# Designing a minibinder for the Paragonimus F-ATPase delta subunit

Target sequence: MKLLNPRLLLNGSRSLKTSARFSADLTLTFASADQVFYNKKVVRQVDVPTLTGRFGVLAEHVPTIGCLAPGLVSVTENDGSSKSYFVSSGIVTVNADSSMQVLAQEAATLDQLDVHAIKEGLTRSQAELKAAQNEVAKVEAQIAIDAYEELAHATENRQ

Starting binder: MRNYPPSEQTERLFERILKYKAIVAEAITRSPVLRAARARRLADLSPSEREVRDLVIREIGAR

Every structure and binding effect described here is predicted by computation rather than measured.

## Contacts across the three binder helices

Variant 1. What does L55->Q do to the starting binder, the initial parent sequence?

Prediction: It is expected to reduce affinity. L55, in helix 3, rests against target C67, and the variant has no reliable bound structure. A polar amide probably suits this spot less than leucine does.

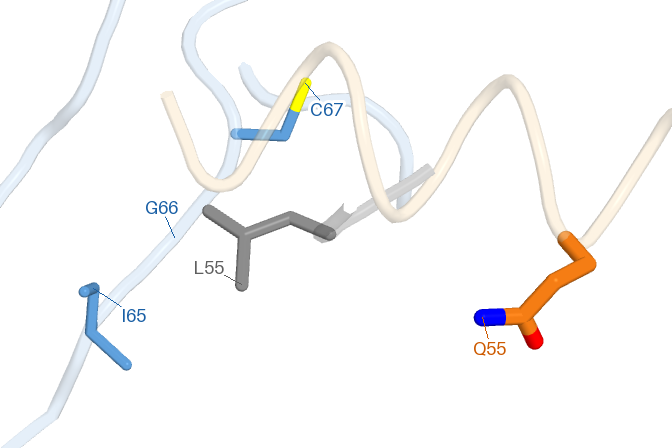
L55->Q overlaid near target I65, G66 and C67, with the old side chain gray, the new one orange and target residues blue. The close-ups each come from a single predicted structure, whose polar contacts are dashed; only those that persist from model to model count as bonds in the text.

Variant 2. How does R16->Q/V24->Y/E51->V fare?

Prediction: It ranks far worse and cannot be placed with confidence. In the parent sequence, R16 of helix 1 meets target S88, Q105 and E106, V24 grazes target L51, and E51 of helix 3 touches target I91. No single change can be blamed.

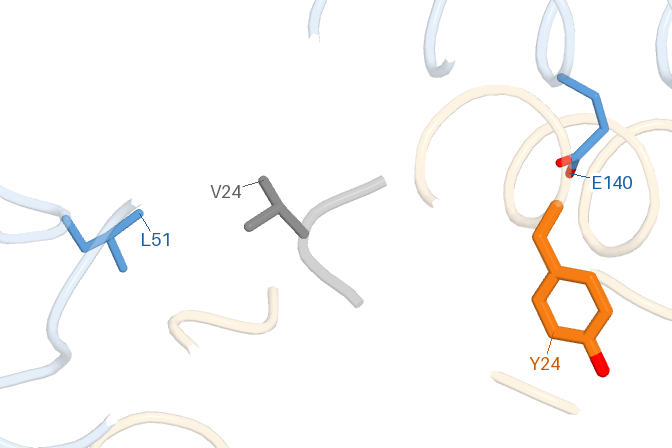
V24->Y overlaid near target L51 and E140.

Variant 3. What follows from A37->W/R41->K/E51->Y?

Prediction: Much weaker binding is expected. In helix 2, A37 sits against target V136 and R41 pairs with target E140, while E51 meets target I91. Tryptophan might crowd alanine's space, but the variant's structure is too uncertain to tell.

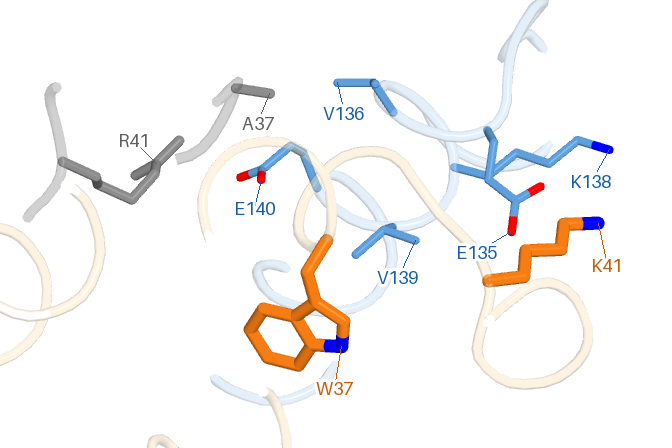
A37->W/R41->K overlaid near target V136, V139 and E140.

Variant 4. What is the effect of R2->Q/L34->I/S48->I?

Prediction: It ranks about the same and is not kept. The binder sits differently: loop residue 2 loses its slight touch on target Q112, and residue 34 in helix 2 leaves target E135, V136 and V139. Residue 48 in helix 3 trades a hydrogen bond to target Q105 for a brush with N39. These losses do not explain the unchanged rank.

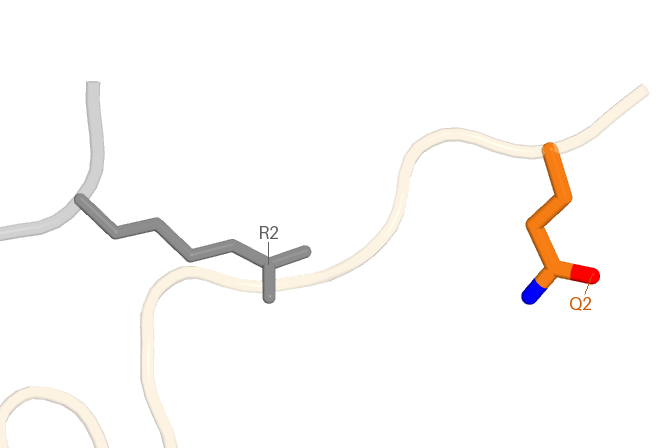
R2->Q in an overlay, with no target residue close enough to draw.

Variant 5. How does K21->Y/R41->K/V56->H compare?

Prediction: It is predicted to bind worse, with no dependable placement. K21 in helix 1 forms a salt bridge to target E150, which tyrosine cannot replace. Altering R41, paired with target E140, or V56, against target L51, may also contribute.

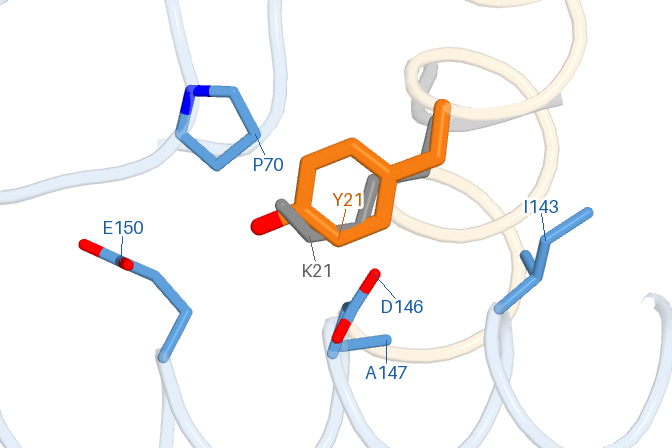
K21->Y beside target D146, A147 and E150.

Variant 6. What happens with L13->F/R38->Q/S48->I?

Prediction: Expected affinity falls sharply. L13 in helix 1 nestles among target F86, L113 and L151, R38 pairs with target E140, and S48 hydrogen-bonds to target Q105. Crowding or lost polar contacts could be responsible, though the new contacts are unresolved.

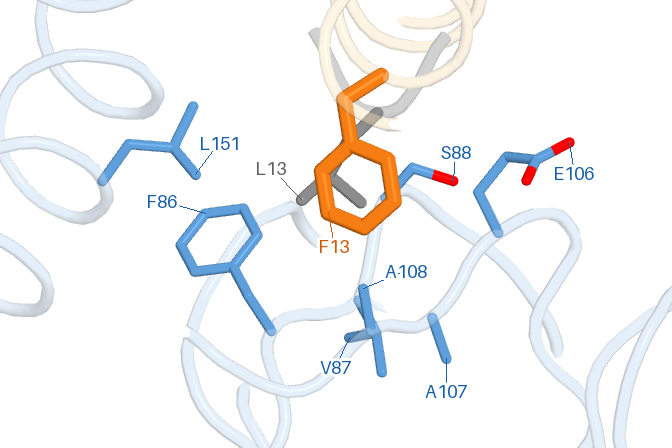
L13->F among target F86, S88, E106 and L151.

Variant 7. What does K21->L do alone?

Prediction: It ranks worse and lacks a convincing bound structure. Leucine could mimic lysine's packing against target D146 and A147, but not its salt bridge to E150. This suggests that the positive charge matters.

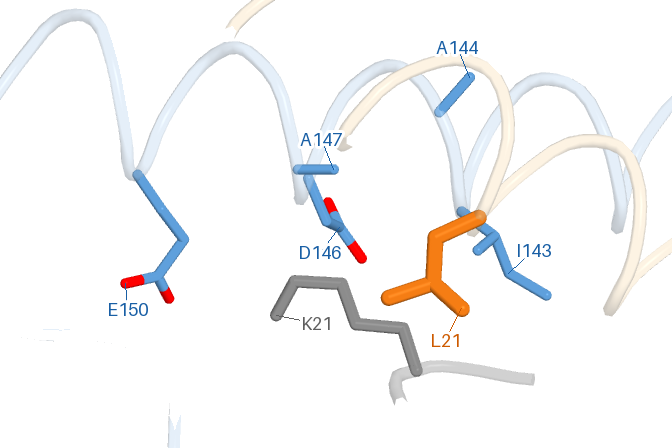
K21->L overlaid near target D146, A147 and E150.

Variant 8. Where does F14->I/I17->L/V52->K rank?

Prediction: It ranks worse, with its placement uncertain. In helix 1, F14 lies against target A144, A147, Y148 and L151, and I17 against a patch including target P70 and F86. V52 in helix 3 covers target G90. Reshaping the nonpolar face or adding a charge may spoil the fit.

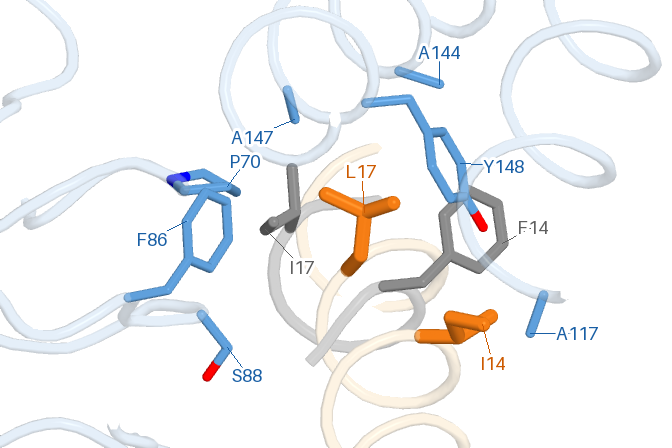
F14->I/I17->L near target P70, F86, A147 and Y148.

Variant 9. What comes of N3->L/V24->Y/R41->H?

Prediction: It is expected to reduce affinity. Loop residue N3 and helix residue V24 only skim target Q35 and L51, whereas R41 bridges to target E140. Mostly neutral histidine would probably weaken that pairing, but no trustworthy structure confirms this.

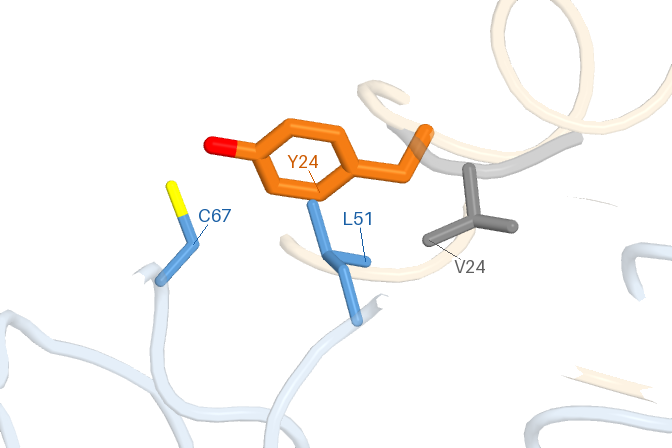
V24->Y beside target L51 and C67.

## Helix 1 and its neighbors

Variant 10. How does Q9->R/L18->I/A22->Y fare?

Prediction: It is predicted to bind better and becomes the parent sequence. R9 keeps glutamine's contact with target A108 and adds salt bridges to D34 and E106. I18 adds target A147 to leucine's I143 and A144, and Y22 leans on target I143, which alanine hardly reaches.

Elsewhere, binder V33 gains target E135, V136 and V139, while binder R12 loses its bridge to target D34 and binder F14 leaves target L151. Charge pairing and broader packing may both help.

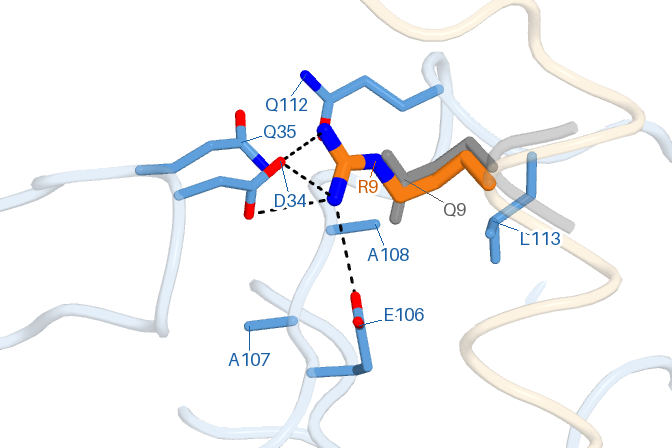
Q9->R beside target D34, E106 and A108.

Variant 11. What does F14->Y/I17->V/V24->F do?

Prediction: It ranks far worse, and no reliable complex emerges. The changes add a hydroxyl where F14 meets target A144, A147 and Y148, shorten I17 beside target F86, and enlarge V24 against target L51. Any of these could disturb close packing.

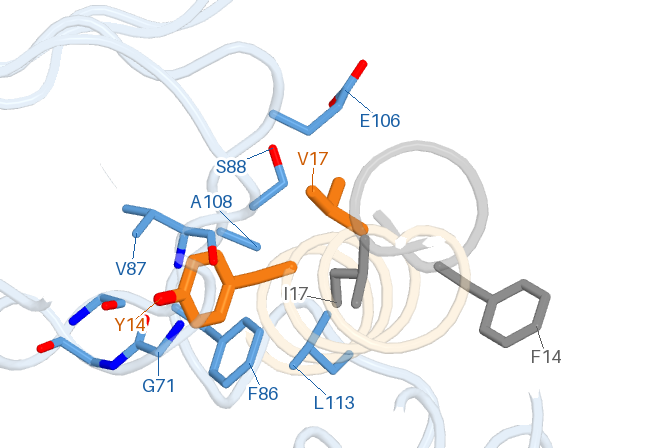
F14->Y/I17->V overlaid near target F86, S88 and E106.

Variant 12. What is expected of R9->E?

Prediction: Predicted binding is worse. The binder shifts, and E9 makes no lasting contact where arginine pairs with target D34 and E106. Repulsion between like charges is the likely cause.

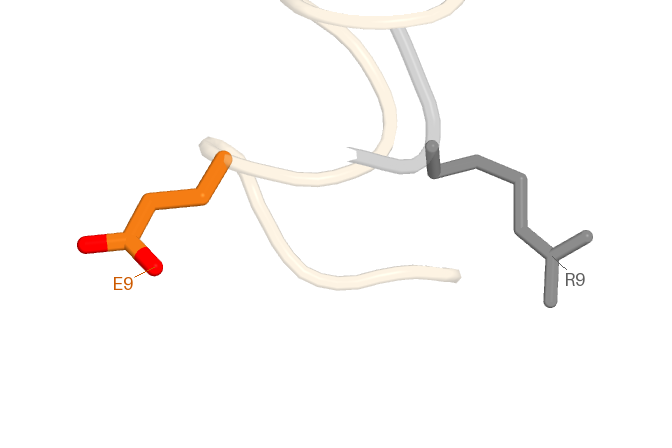
R9->E in an overlay, with no target residue near enough to show.

Variant 13. How does R16->S/I18->L/V33->I compare?

Prediction: It is expected to enhance affinity, and all three changes carry forward. S16 gives up arginine's contact with target Q105, keeps E106 and hydrogen-bonds to S88. Restoring L18 drops its contact with target A147, while I33 in helix 2 touches the same residues as valine. The short hydroxyl side chain may fit well here, though its contribution is not isolated.

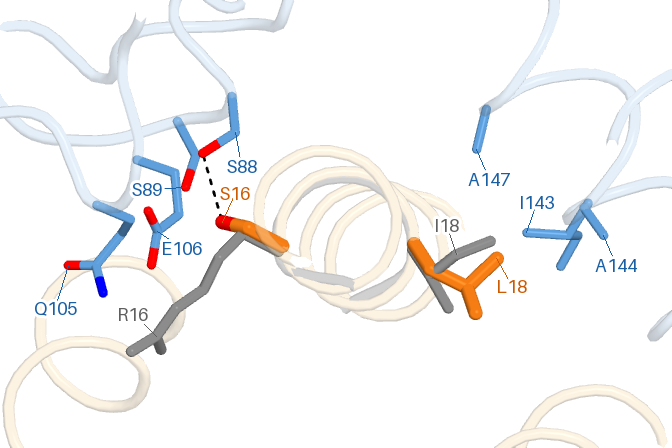
R16->S/I18->L near target S88, E106, I143 and A144.

## Helices 3 and 2

Variant 14. What follows from L55->Y?

Prediction: Expected affinity is essentially unchanged, so L55 stays. Leucine touches target G66, C67 and I91, whereas tyrosine meets I65, and binder V52 picks up target I91. One set of packing contacts seems to substitute for another.

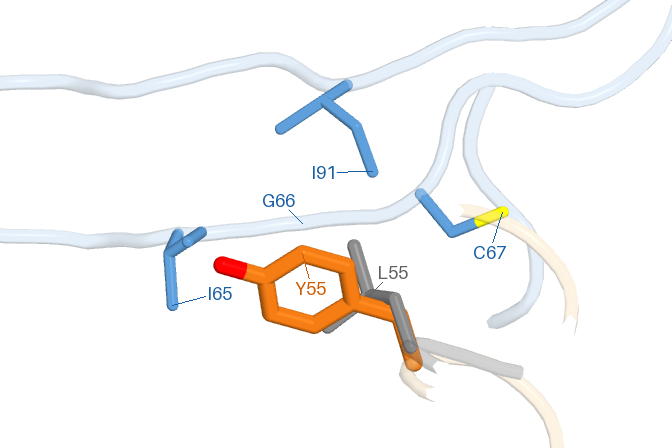
L55->Y beside target I65, G66, C67 and I91.

Variant 15. What is the effect of R38->Y?

Prediction: It ranks better and becomes the parent sequence. By this stage R38 has no stable partner, whereas tyrosine lies against target V139 and I143. Its ring probably suits this nonpolar patch. Other contacts shift too: binder L13 regains target L151, Y22 gains target E140, and I33 leaves target E135 and V136.

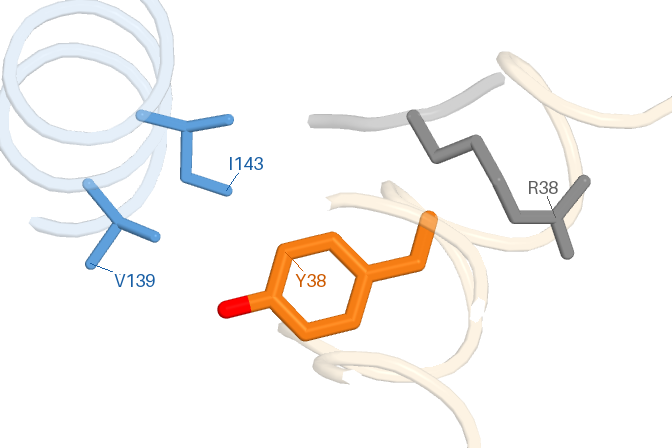
R38->Y beside target V139 and I143.

## The center and edges of the interface

Variant 16. Where does S16->T/K21->R/Y38->W rank?

Prediction: It ranks worse. T16 keeps the hydrogen bond to target S88, R21 bridges to target D146 as well as E150, and W38 retains tyrosine's packing while hydrogen-bonding to target E140. Binder M1 and I17 lose target Q35 and E150 respectively, but the contacts do not clearly explain the decline.

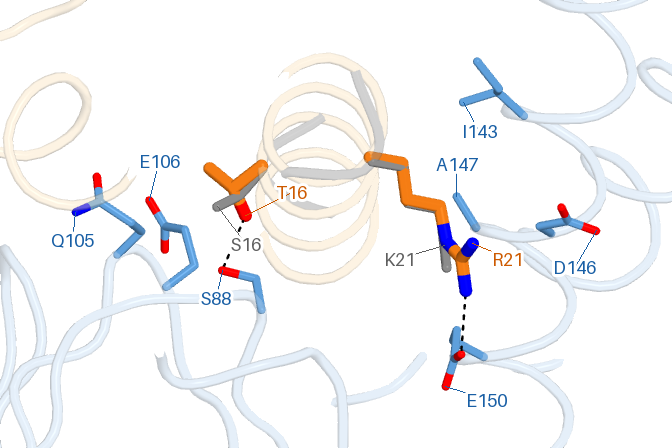
S16->T/K21->R near target S88, E106, D146 and E150.

Variant 17. What happens with R12->L/L13->K/A25->S?

Prediction: It is predicted to bind far worse, with no credible placement. In helix 1, R12 pairs with target E106, L13 sits among target F86, A107 and L151, and A25 just reaches target I143. Burying lysine and removing a salt bridge are both plausible costs.

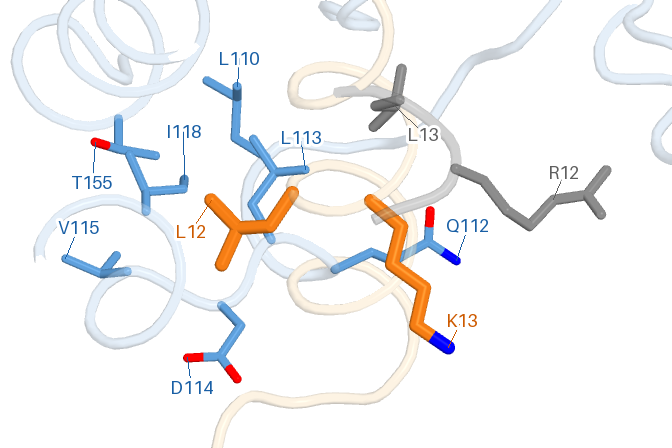
R12->L/L13->K overlaid near target L113, D114 and I118.

## The whole interface

The best design is variant 15, which ranks far better than the start and carries Q9->R/R16->S/A22->Y/V33->I/R38->Y.

Final binder: MRNYPPSERTERLFESILKYKYIVAEAITRSPILRAAYARRLADLSPSEREVRDLVIREIGAR

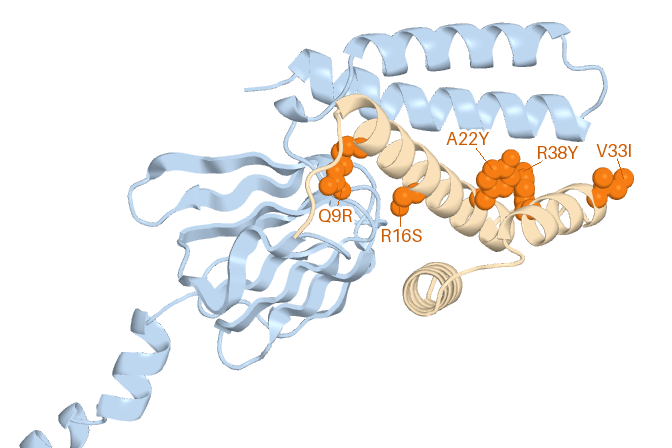
The final complex, with the target pale blue, the binder pale orange and side chains that differ from the start as orange spheres.

The predictions favor a nonpolar helix 1 face, with binder L13, F14, I17 and L18 covering target F86 and the helix from I143 to L151. Around it they favor positive side chains facing acids: binder R9 at target D34 and E106, and binder K21 at target E150. Binder R12 and R41 also form salt bridges, but their value, like that of S16, Y22 and the nonpolar face, is inferred only from combined changes.

On the other binder helices, the predictions favor tyrosine at 38 and accept leucine or tyrosine at 55. They argue against an acid at 9, an uncharged residue at 21, glutamine at 55 and, less directly, charging or reshaping the nonpolar face. Extra contacts alone do not guarantee better predicted binding.